Student: The target is an HTH LytTR-type domain-containing protein from a Bacteroidales bacterium.

Target sequence: MKNEDHFDINYFANCGKIVYCEADGSYSDIIFLNGKKHKISKNLIQISMHLPRDVFFRCHRSFLINTFRITGFDIINRTILLDGKYEVPISSGKLKKIDCKISEFTKYKIINMIRQEHDI

Starting binder sequence: MSPETTYPISKHFEVKVRRLDEPEGEFTFRATLIRRAGGKTEGVEVLMPEENVQKMINFLRSRSEAALVSLLEVLLDKAEEVLKNQ

This is the structural model for those sequences.
Amino acid sequence: MKNEDHFDINYFANCGKIVYCEADGSYSDIIFLNGKKHKISKNLIQISMHLPRDVFFRCHRSFLINTFRITGFDIINRTILLDGKYEVPISSGKLKKIDCKISEFTKYKIINMIRQEHDI
Amino acid sequence: MSPETTYPISKHFEVKVRRLDEPEGEFTFRATLIRRAGGKTEGVEVLMPEENVQKMINFLRSRSEAALVSLLEVLLDKAEEVLKNQ
Repeated sequence: MKNEDHFDINYFANCGKIVYCEADGSYSDIIFLNGKKHKISKNLIQISMHLPRDVFFRCHRSFLINTFRITGFDIINRTILLDGKYEVPISSGKLKKIDCKISEFTKYKIINMIRQEHDI
Repeated sequence: MSPETTYPISKHFEVKVRRLDEPEGEFTFRATLIRRAGGKTEGVEVLMPEENVQKMINFLRSRSEAALVSLLEVLLDKAEEVLKNQ
């Protein structure tokens, strides 16, 4: 089953909502926030070509992750925690590269958000 | 009261930064990441230590426009959870 029309629109508009992508044979699963899963008939290389290279990282042959959603990193067990609940493996050859992808500013406290739309 | 400084980041992104009059422990600055596009304004306001202000600006300026959109979406998502639980 394919939902290519819906996915093509969401690729660019919703990439921040992607937590990770996982290879599944000739298909891939895209995991969105809230655990929603979307299966598409594209491999991870094809998916990564449409996503920002400075955000998404191929941490494993079977996984492409949104680095802005990393919440934990276990070097000993070689796992990455995403959004506090998704555990994803990282290959040993990728360990040093993932350090370069983790955000450099580490301490902040969110105090407000702004969402305004203007009529023209 | 300390003046607010606006740092342009990209075509649609800017950061507004201001020293707090009353610091909260190590949090001495307020920073607001703002996107203005298509008649919409979205943003997230944070407190941070002084040493992180320039690091944040350098980080943001090194990102693509698409990466900044992705980051703001993540921050807005986190902001909804944090502010809901207050």

Tutor: The structures and binding effects here are all predicted from modelled interfaces, not measured.

Student: Suppose E24Q+L83F were introduced into the binder. What would happen to its binding?

Tutor: Probably little change, so the start remains the running best. The binder's loop residue Glu24 forms a salt bridge with target Lys109, which neutral Gln only grazes. In binder helix 2, Phe83 keeps leucine's contacts with target Asn112 and Met113 and adds Ile111. The loss and gain may offset each other.

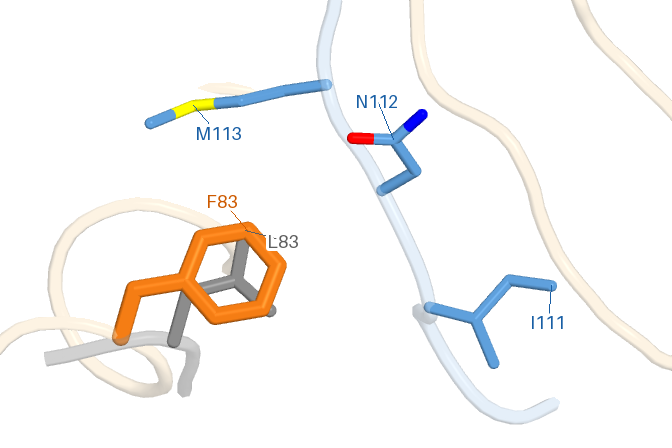
L83F beside target Ile111, Asn112 and Met113, with the old side chain gray, the new one orange and target residues blue. These views use one predicted model apiece and draw its polar contacts as dashes; a bond that most other predictions lack is treated as absent in the text.

Student: Is the effect of L47N+L75M on affinity positive, negative, or null?

Tutor: Null, by prediction. In binder strand 4, Asn47 keeps leucine's backbone hydrogen bond to target Lys109 and its contact with Ile111. In helix 2, Met75 rests against target Tyr108 as leucine does. Both roles seem to tolerate a different side chain.

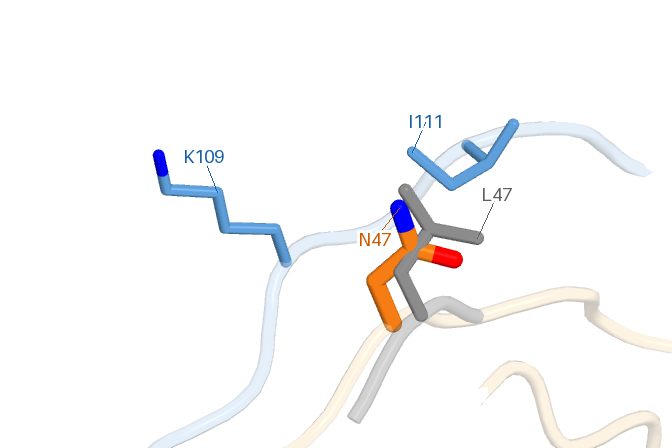
L47N with target Lys109 and Ile111.

Student: Does the V46M+M56A+R63W variant retain less affinity than the running best?

Tutor: Yes, it is predicted to retain less. In strand 4, Val46 touches target Tyr108, Lys109 and Ile110, while Met misses Lys109. Shortening Met56 in helix 1 removes a faint contact with target Phe105. In the loop, Trp63 lies against target Asp54, Phe68 and Phe105, where Arg only skims Asp54. That added bulk may intrude, since binder Phe59 loses target Phe68.

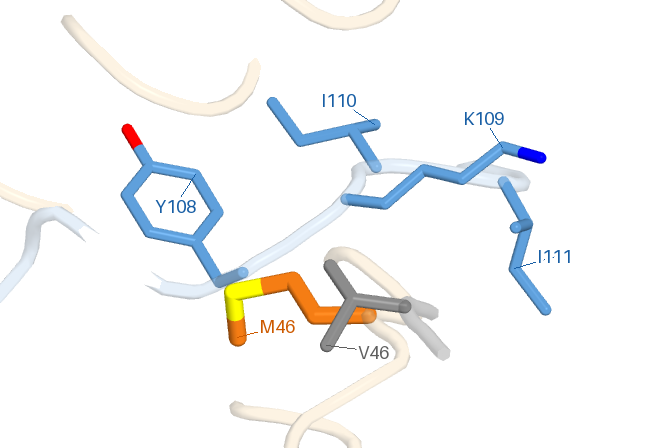
V46M with target Tyr108, Lys109, Ile110 and Ile111.

Student: What is your verdict on E45N+A67H: a help, a hindrance, or neither?

Tutor: A major predicted hindrance. In strand 4, Glu45 pairs its backbone with target Ile111 and Asn112, while Ala67 sits lightly against target Pro52, Asp54, Val55 and Phe68. The variant cannot be placed reliably on the target, so its contacts are unknown. Asn generally suits strands poorly, and His may be too large here.

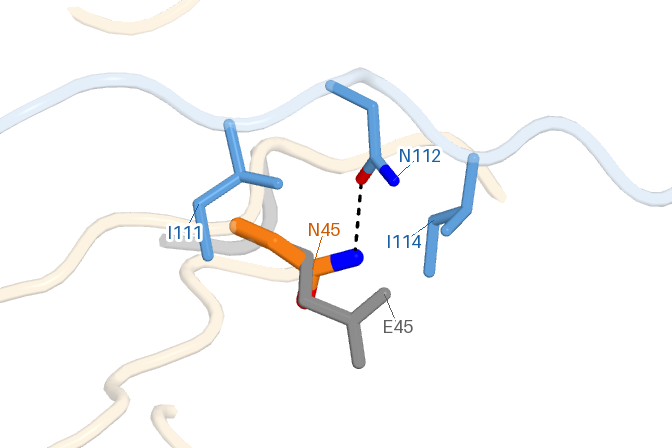
E45N with target Ile111, Asn112 and Ile114.

Student: Would F27M+L47E+K78R hurt the binder's grip?

Tutor: No, it should improve it, and this becomes the running best. In the loop, Met27 gives up phenylalanine's contacts with target Tyr108 and Lys109, while Glu47 preserves leucine's interactions. In helix 2, Lys78 only brushes the target, but Arg hydrogen-bonds to the backbone of target Phe68 and Thr106. Those bonds may help, though the three swaps share the credit.

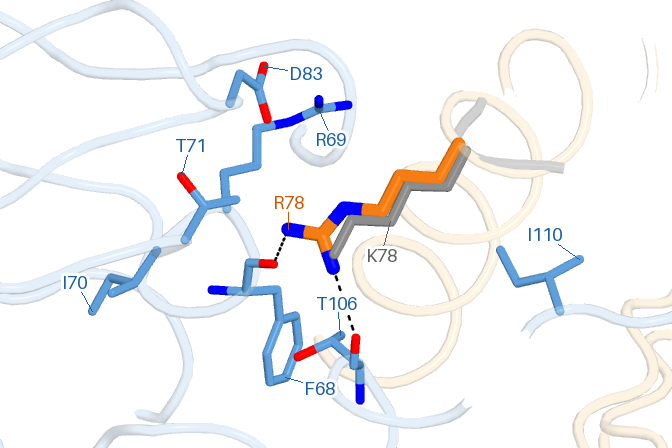
K78R with target Phe68, Arg69, Thr106 and Ile110.

Student: Suppose V44M+D77I were introduced. What would happen?

Tutor: Binding would probably weaken sharply. In strand 4, Met44 touches target Ile110 just as valine does. In helix 2, Ile77 meets target Gly16, Lys17 and Leu33 but forfeits aspartate's salt bridge to Arg69. That bridge may matter more than relief from the like charge of target Asp83 nearby.

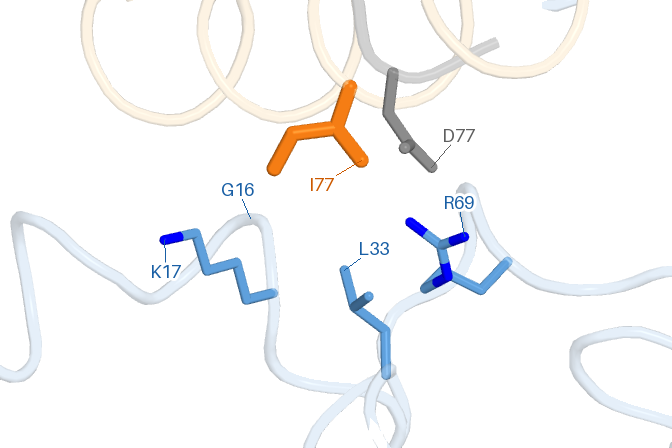
D77I with target Gly16, Lys17, Leu33 and Arg69.

Student: Is the effect of A66E+R78D positive, negative, or null?

Tutor: Negative, in the prediction. In helix 2, Ala66 touches target Phe12 and Pro52, whereas Glu keeps only Pro52. Asp78 loses arginine's bonds to the target backbone and scarcely reaches Arg69 and Ile110. A short acid cannot donate hydrogen bonds to backbone carbonyls, which may explain the decline.

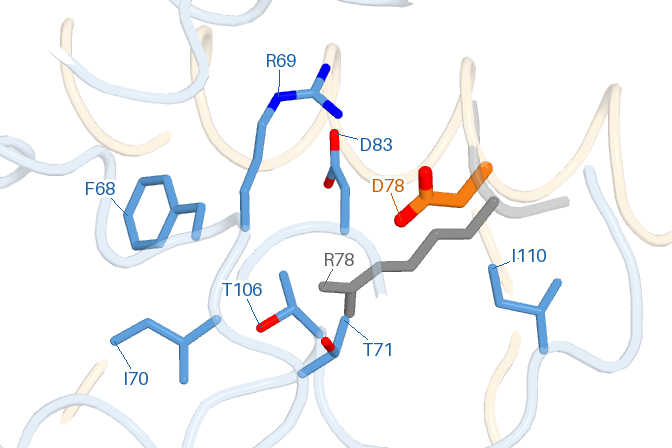
R78D with target Phe68, Arg69, Thr106 and Ile110.

Student: Does L60F+R78H retain less affinity than the running best?

Tutor: Yes, it is expected to retain less. In helix 1, Phe60 meets target Phe105 as leucine does. His78 settles against target Ile110 but lacks arginine's bonds to Phe68 and Thr106. Histidine can donate hydrogen bonds, so its shorter reach may be the problem.

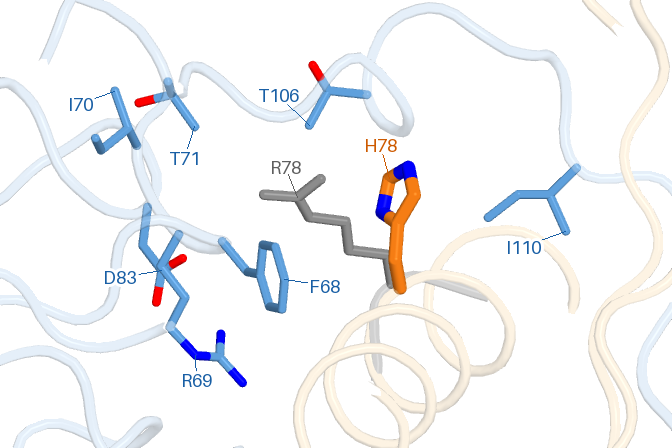
R78H with target Phe68, Thr106 and Ile110.

Student: Your verdict on V44Y+V74Y?

Tutor: A large hindrance, as modelled. Tyr44 adds target Phe105 to valine's contact with Ile110. In helix 2, Val74 nestles against target Phe68 and Arg69, but Tyr trades Phe68 for Thr106. Binder Val46 also loses target Ile110, suggesting that the rings disturb a close fit.

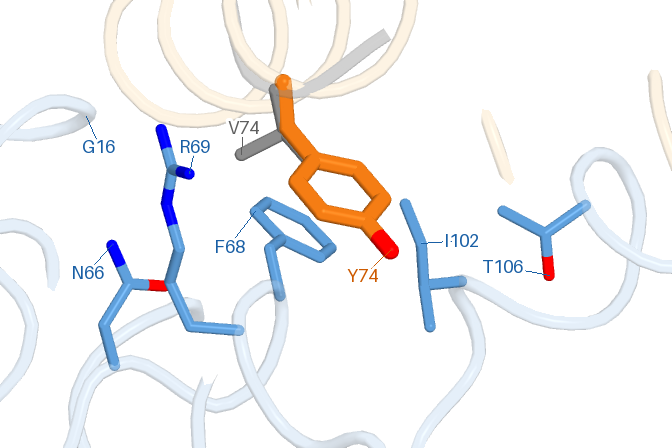
V74Y with target Phe68, Arg69 and Thr106.

Student: Would N52D+E73Y hurt the grip?

Tutor: Yes, it would likely weaken binding. In helix 1, Asp52 keeps asparagine's hydrogen bond to target Tyr108 and adds a salt bridge to Lys107. In helix 2, Tyr73 still touches target Gly16 but loses glutamate's bond to its backbone. Binder Glu42 also loses its bridge to target Arg115, so the losses may outweigh the new pairing.

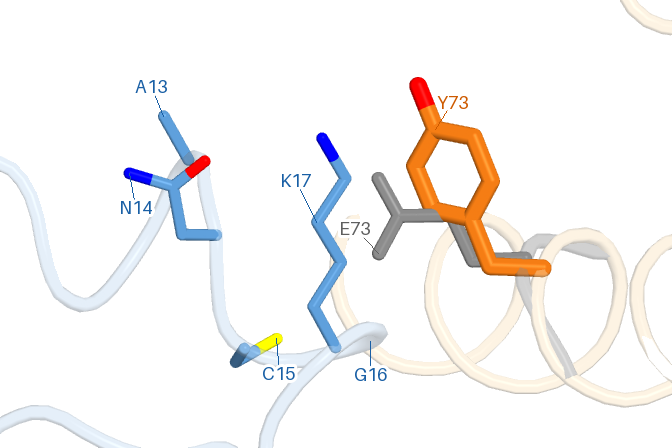
E73Y with target Cys15, Gly16 and Lys17.

Student: Suppose we introduce S64Y+A66M+D77W. What happens?

Tutor: Binding would probably fall a long way. The binder's loop residue Ser64 hydrogen-bonds to target Asp54 through both backbone and side chain, while Tyr hardly meets it. Met66 keeps target Phe12 but loses Pro52. Trp77 exchanges the bridge to target Arg69 for contact with Leu33. Added bulk seems a poor substitute for these polar anchors.

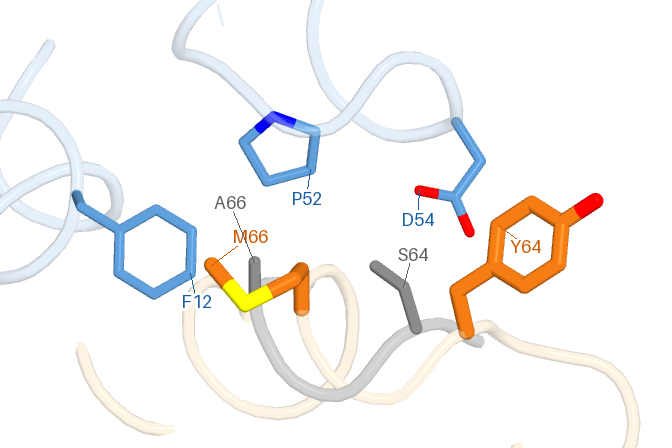
A66M and S64Y with target Phe12, Pro52 and Asp54.

Student: Is E45P+R63H positive, negative, or null for affinity?

Tutor: The predicted effect is negative. Pro45 keeps the backbone bond to target Ile111 but loses the one to Asn112, consistent with proline having no amide hydrogen to donate. His63 makes fuller contact with target Asp54 than Arg does, apparently without compensating for the interrupted strand pairing.

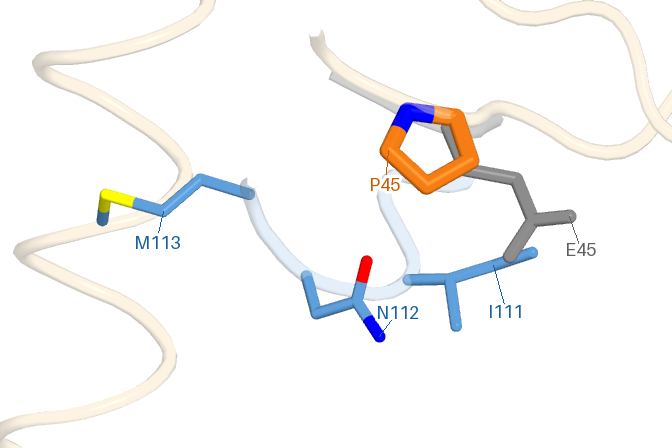
E45P with target Ile111, Asn112 and Met113.

Student: Does E47A+R78K retain less affinity than the running best?

Tutor: No, it should retain about the same, so the running best stands. Ala47 preserves the backbone bond to target Lys109 and the contact with Ile111. Lys78 bonds to the backbone of target Thr106, though not Phe68. Either long, positive side chain seems workable, which cautions against crediting arginine alone for the earlier gain.

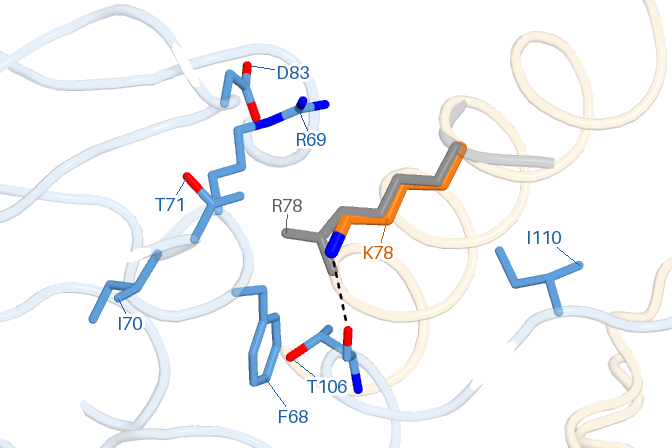
R78K with target Phe68, Thr106 and Ile110.

Student: Is G43L+E45L a help, a hindrance, or neither?

Tutor: A predicted hindrance. In strand 4, Leu43 keeps glycine's backbone bond to target Ile114 and adds side-chain contact with Met113 and Ile114. Leu45 preserves glutamate's interactions. These local contacts don't explain the drop, although binder Glu73 and Arg78 lose their bonds to target Gly16 and Phe68, respectively.

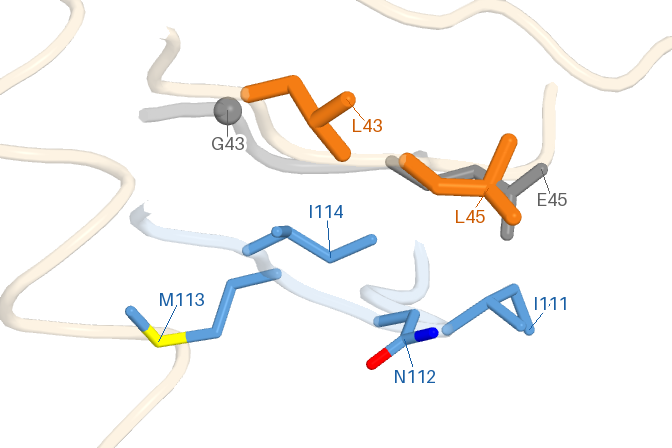
E45L and G43L with target Ile111, Asn112, Met113 and Ile114.

Student: Would E47L+S70V hurt the grip?

Tutor: No, it is expected to improve it, giving a new running best. Leu47 restores the starting residue with the same contacts. In helix 2, Val70 keeps serine's contacts with target Val55 and Phe68 and adds Cys15. A small nonpolar side chain plausibly suits this greasy patch better than a hydroxyl, though the swap is not tested alone.

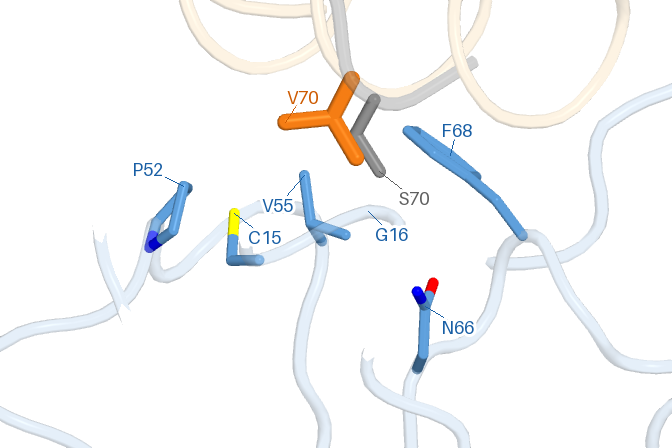
S70V with target Cys15, Val55 and Phe68.

Student: Suppose A67Q+D77S were introduced. What then?

Tutor: Binding would likely weaken greatly. Gln67 leaves alanine's spot against target Phe68, touching Val55 and bonding to the backbone of Arg53. Ser77 hydrogen-bonds to target Arg69, but aspartate's salt bridges to Lys17 and Arg69 are gone. Both the charge and the close fit may be missed.

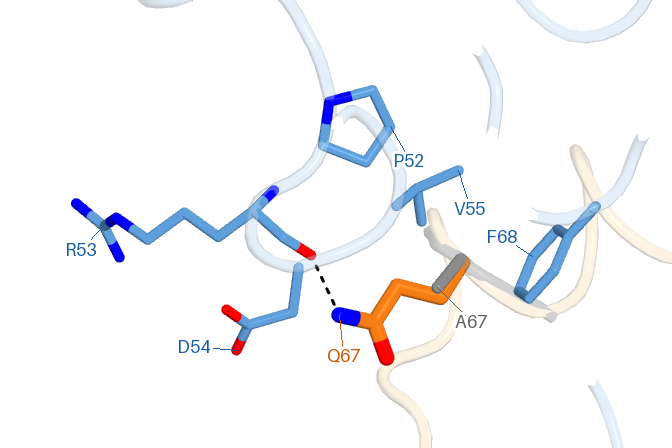
A67Q with target Arg53, Val55 and Phe68.

Student: Is the effect of M27F+L71A positive, negative, or null?

Tutor: Positive, by prediction, and this becomes the running best. Restored Phe27 touches target Tyr108 and Lys109, where Met reaches only Tyr108. In helix 2, Ala71 keeps leucine's contact with target Phe68 but drops Ser103. Binder Pro49 gains target Lys107 and binder Phe59 gains Phe105, so the smaller residue may let its neighbours settle, or the returning ring may be responsible.

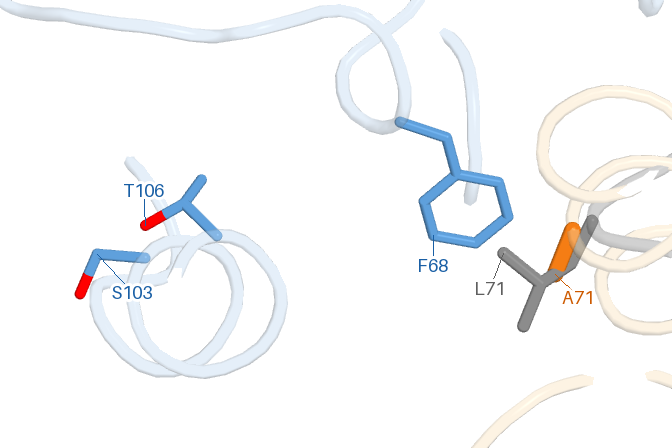
L71A with target Phe68, Ser103 and Thr106.

Student: Does K40F+L83T retain less affinity than the running best?

Tutor: Yes, it is predicted to retain less. In strand 4, Phe40 lies against target Arg115 and Glu117, more contact than lysine makes. But Thr83 loses leucine's hold on target Asn112 and Met113, and binder Glu80 loses its bridge to Arg115. Since Phe83 keeps those contacts, threonine may simply be too short.

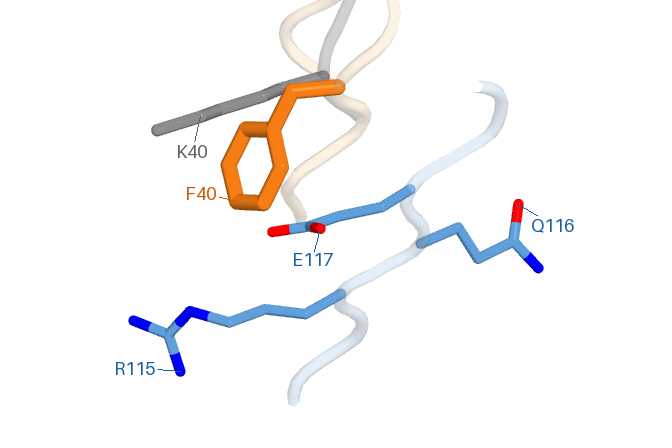
K40F with target Arg115, Gln116 and Glu117.

Student: Which design comes out best overall?

Tutor: The one reached with M27F+L71A. It has a confidently modelled interface and is predicted to bind far better than the start. With positions 27 and 47 restored, it differs only by S70V+L71A+K78R.

Final binder sequence: MSPETTYPISKHFEVKVRRLDEPEGEFTFRATLIRRAGGKTEGVEVLMPEENVQKMINFLRSRSEAALVVALEVLLDRAEEVLKNQ

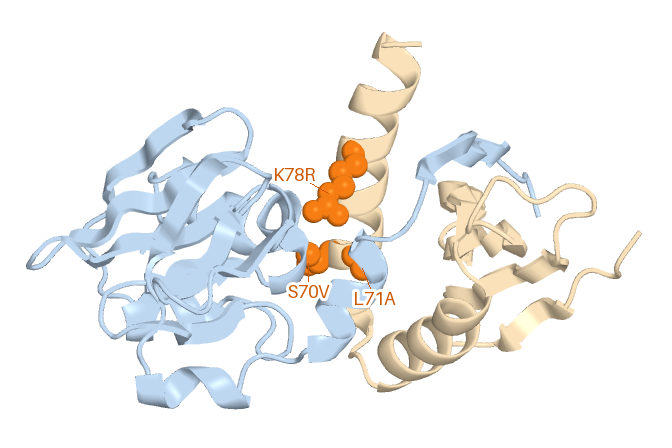
The final complex, with the target pale blue, the binder pale orange and side chains that differ from the start as orange spheres.

Student: So what does this target want from a binder?

Tutor: The predictions favor a strand and a helix working together, though the swaps come in groups, so individual roles remain inferences. Binder residues 39, 41, 43, 45 and 47 pair their backbones with the target stretch from Lys109 to His118. Position 47 accepts varied side chains, whereas Gly43, Val44, Glu45 and Val46 are best kept, and proline interrupts the pairing.

Along helix 2, the predictions favor small nonpolar residues around target Phe68: Ala67, Val70, Ala71 and Val74. They also favor an acid at binder position 77 facing target Lys17 and Arg69, Arg or Lys at 78 to reach the target backbone, and a sizeable hydrophobe at 83 against target Met113. The binder's Ser64 holds target Asp54, and its Phe27 covers target Tyr108 and Lys109.

Avoid bulk at binder positions 67 and 74, short side chains at 78 and 83, and above all losing the charge at 77, since every variant that removes it is predicted to bind far worse.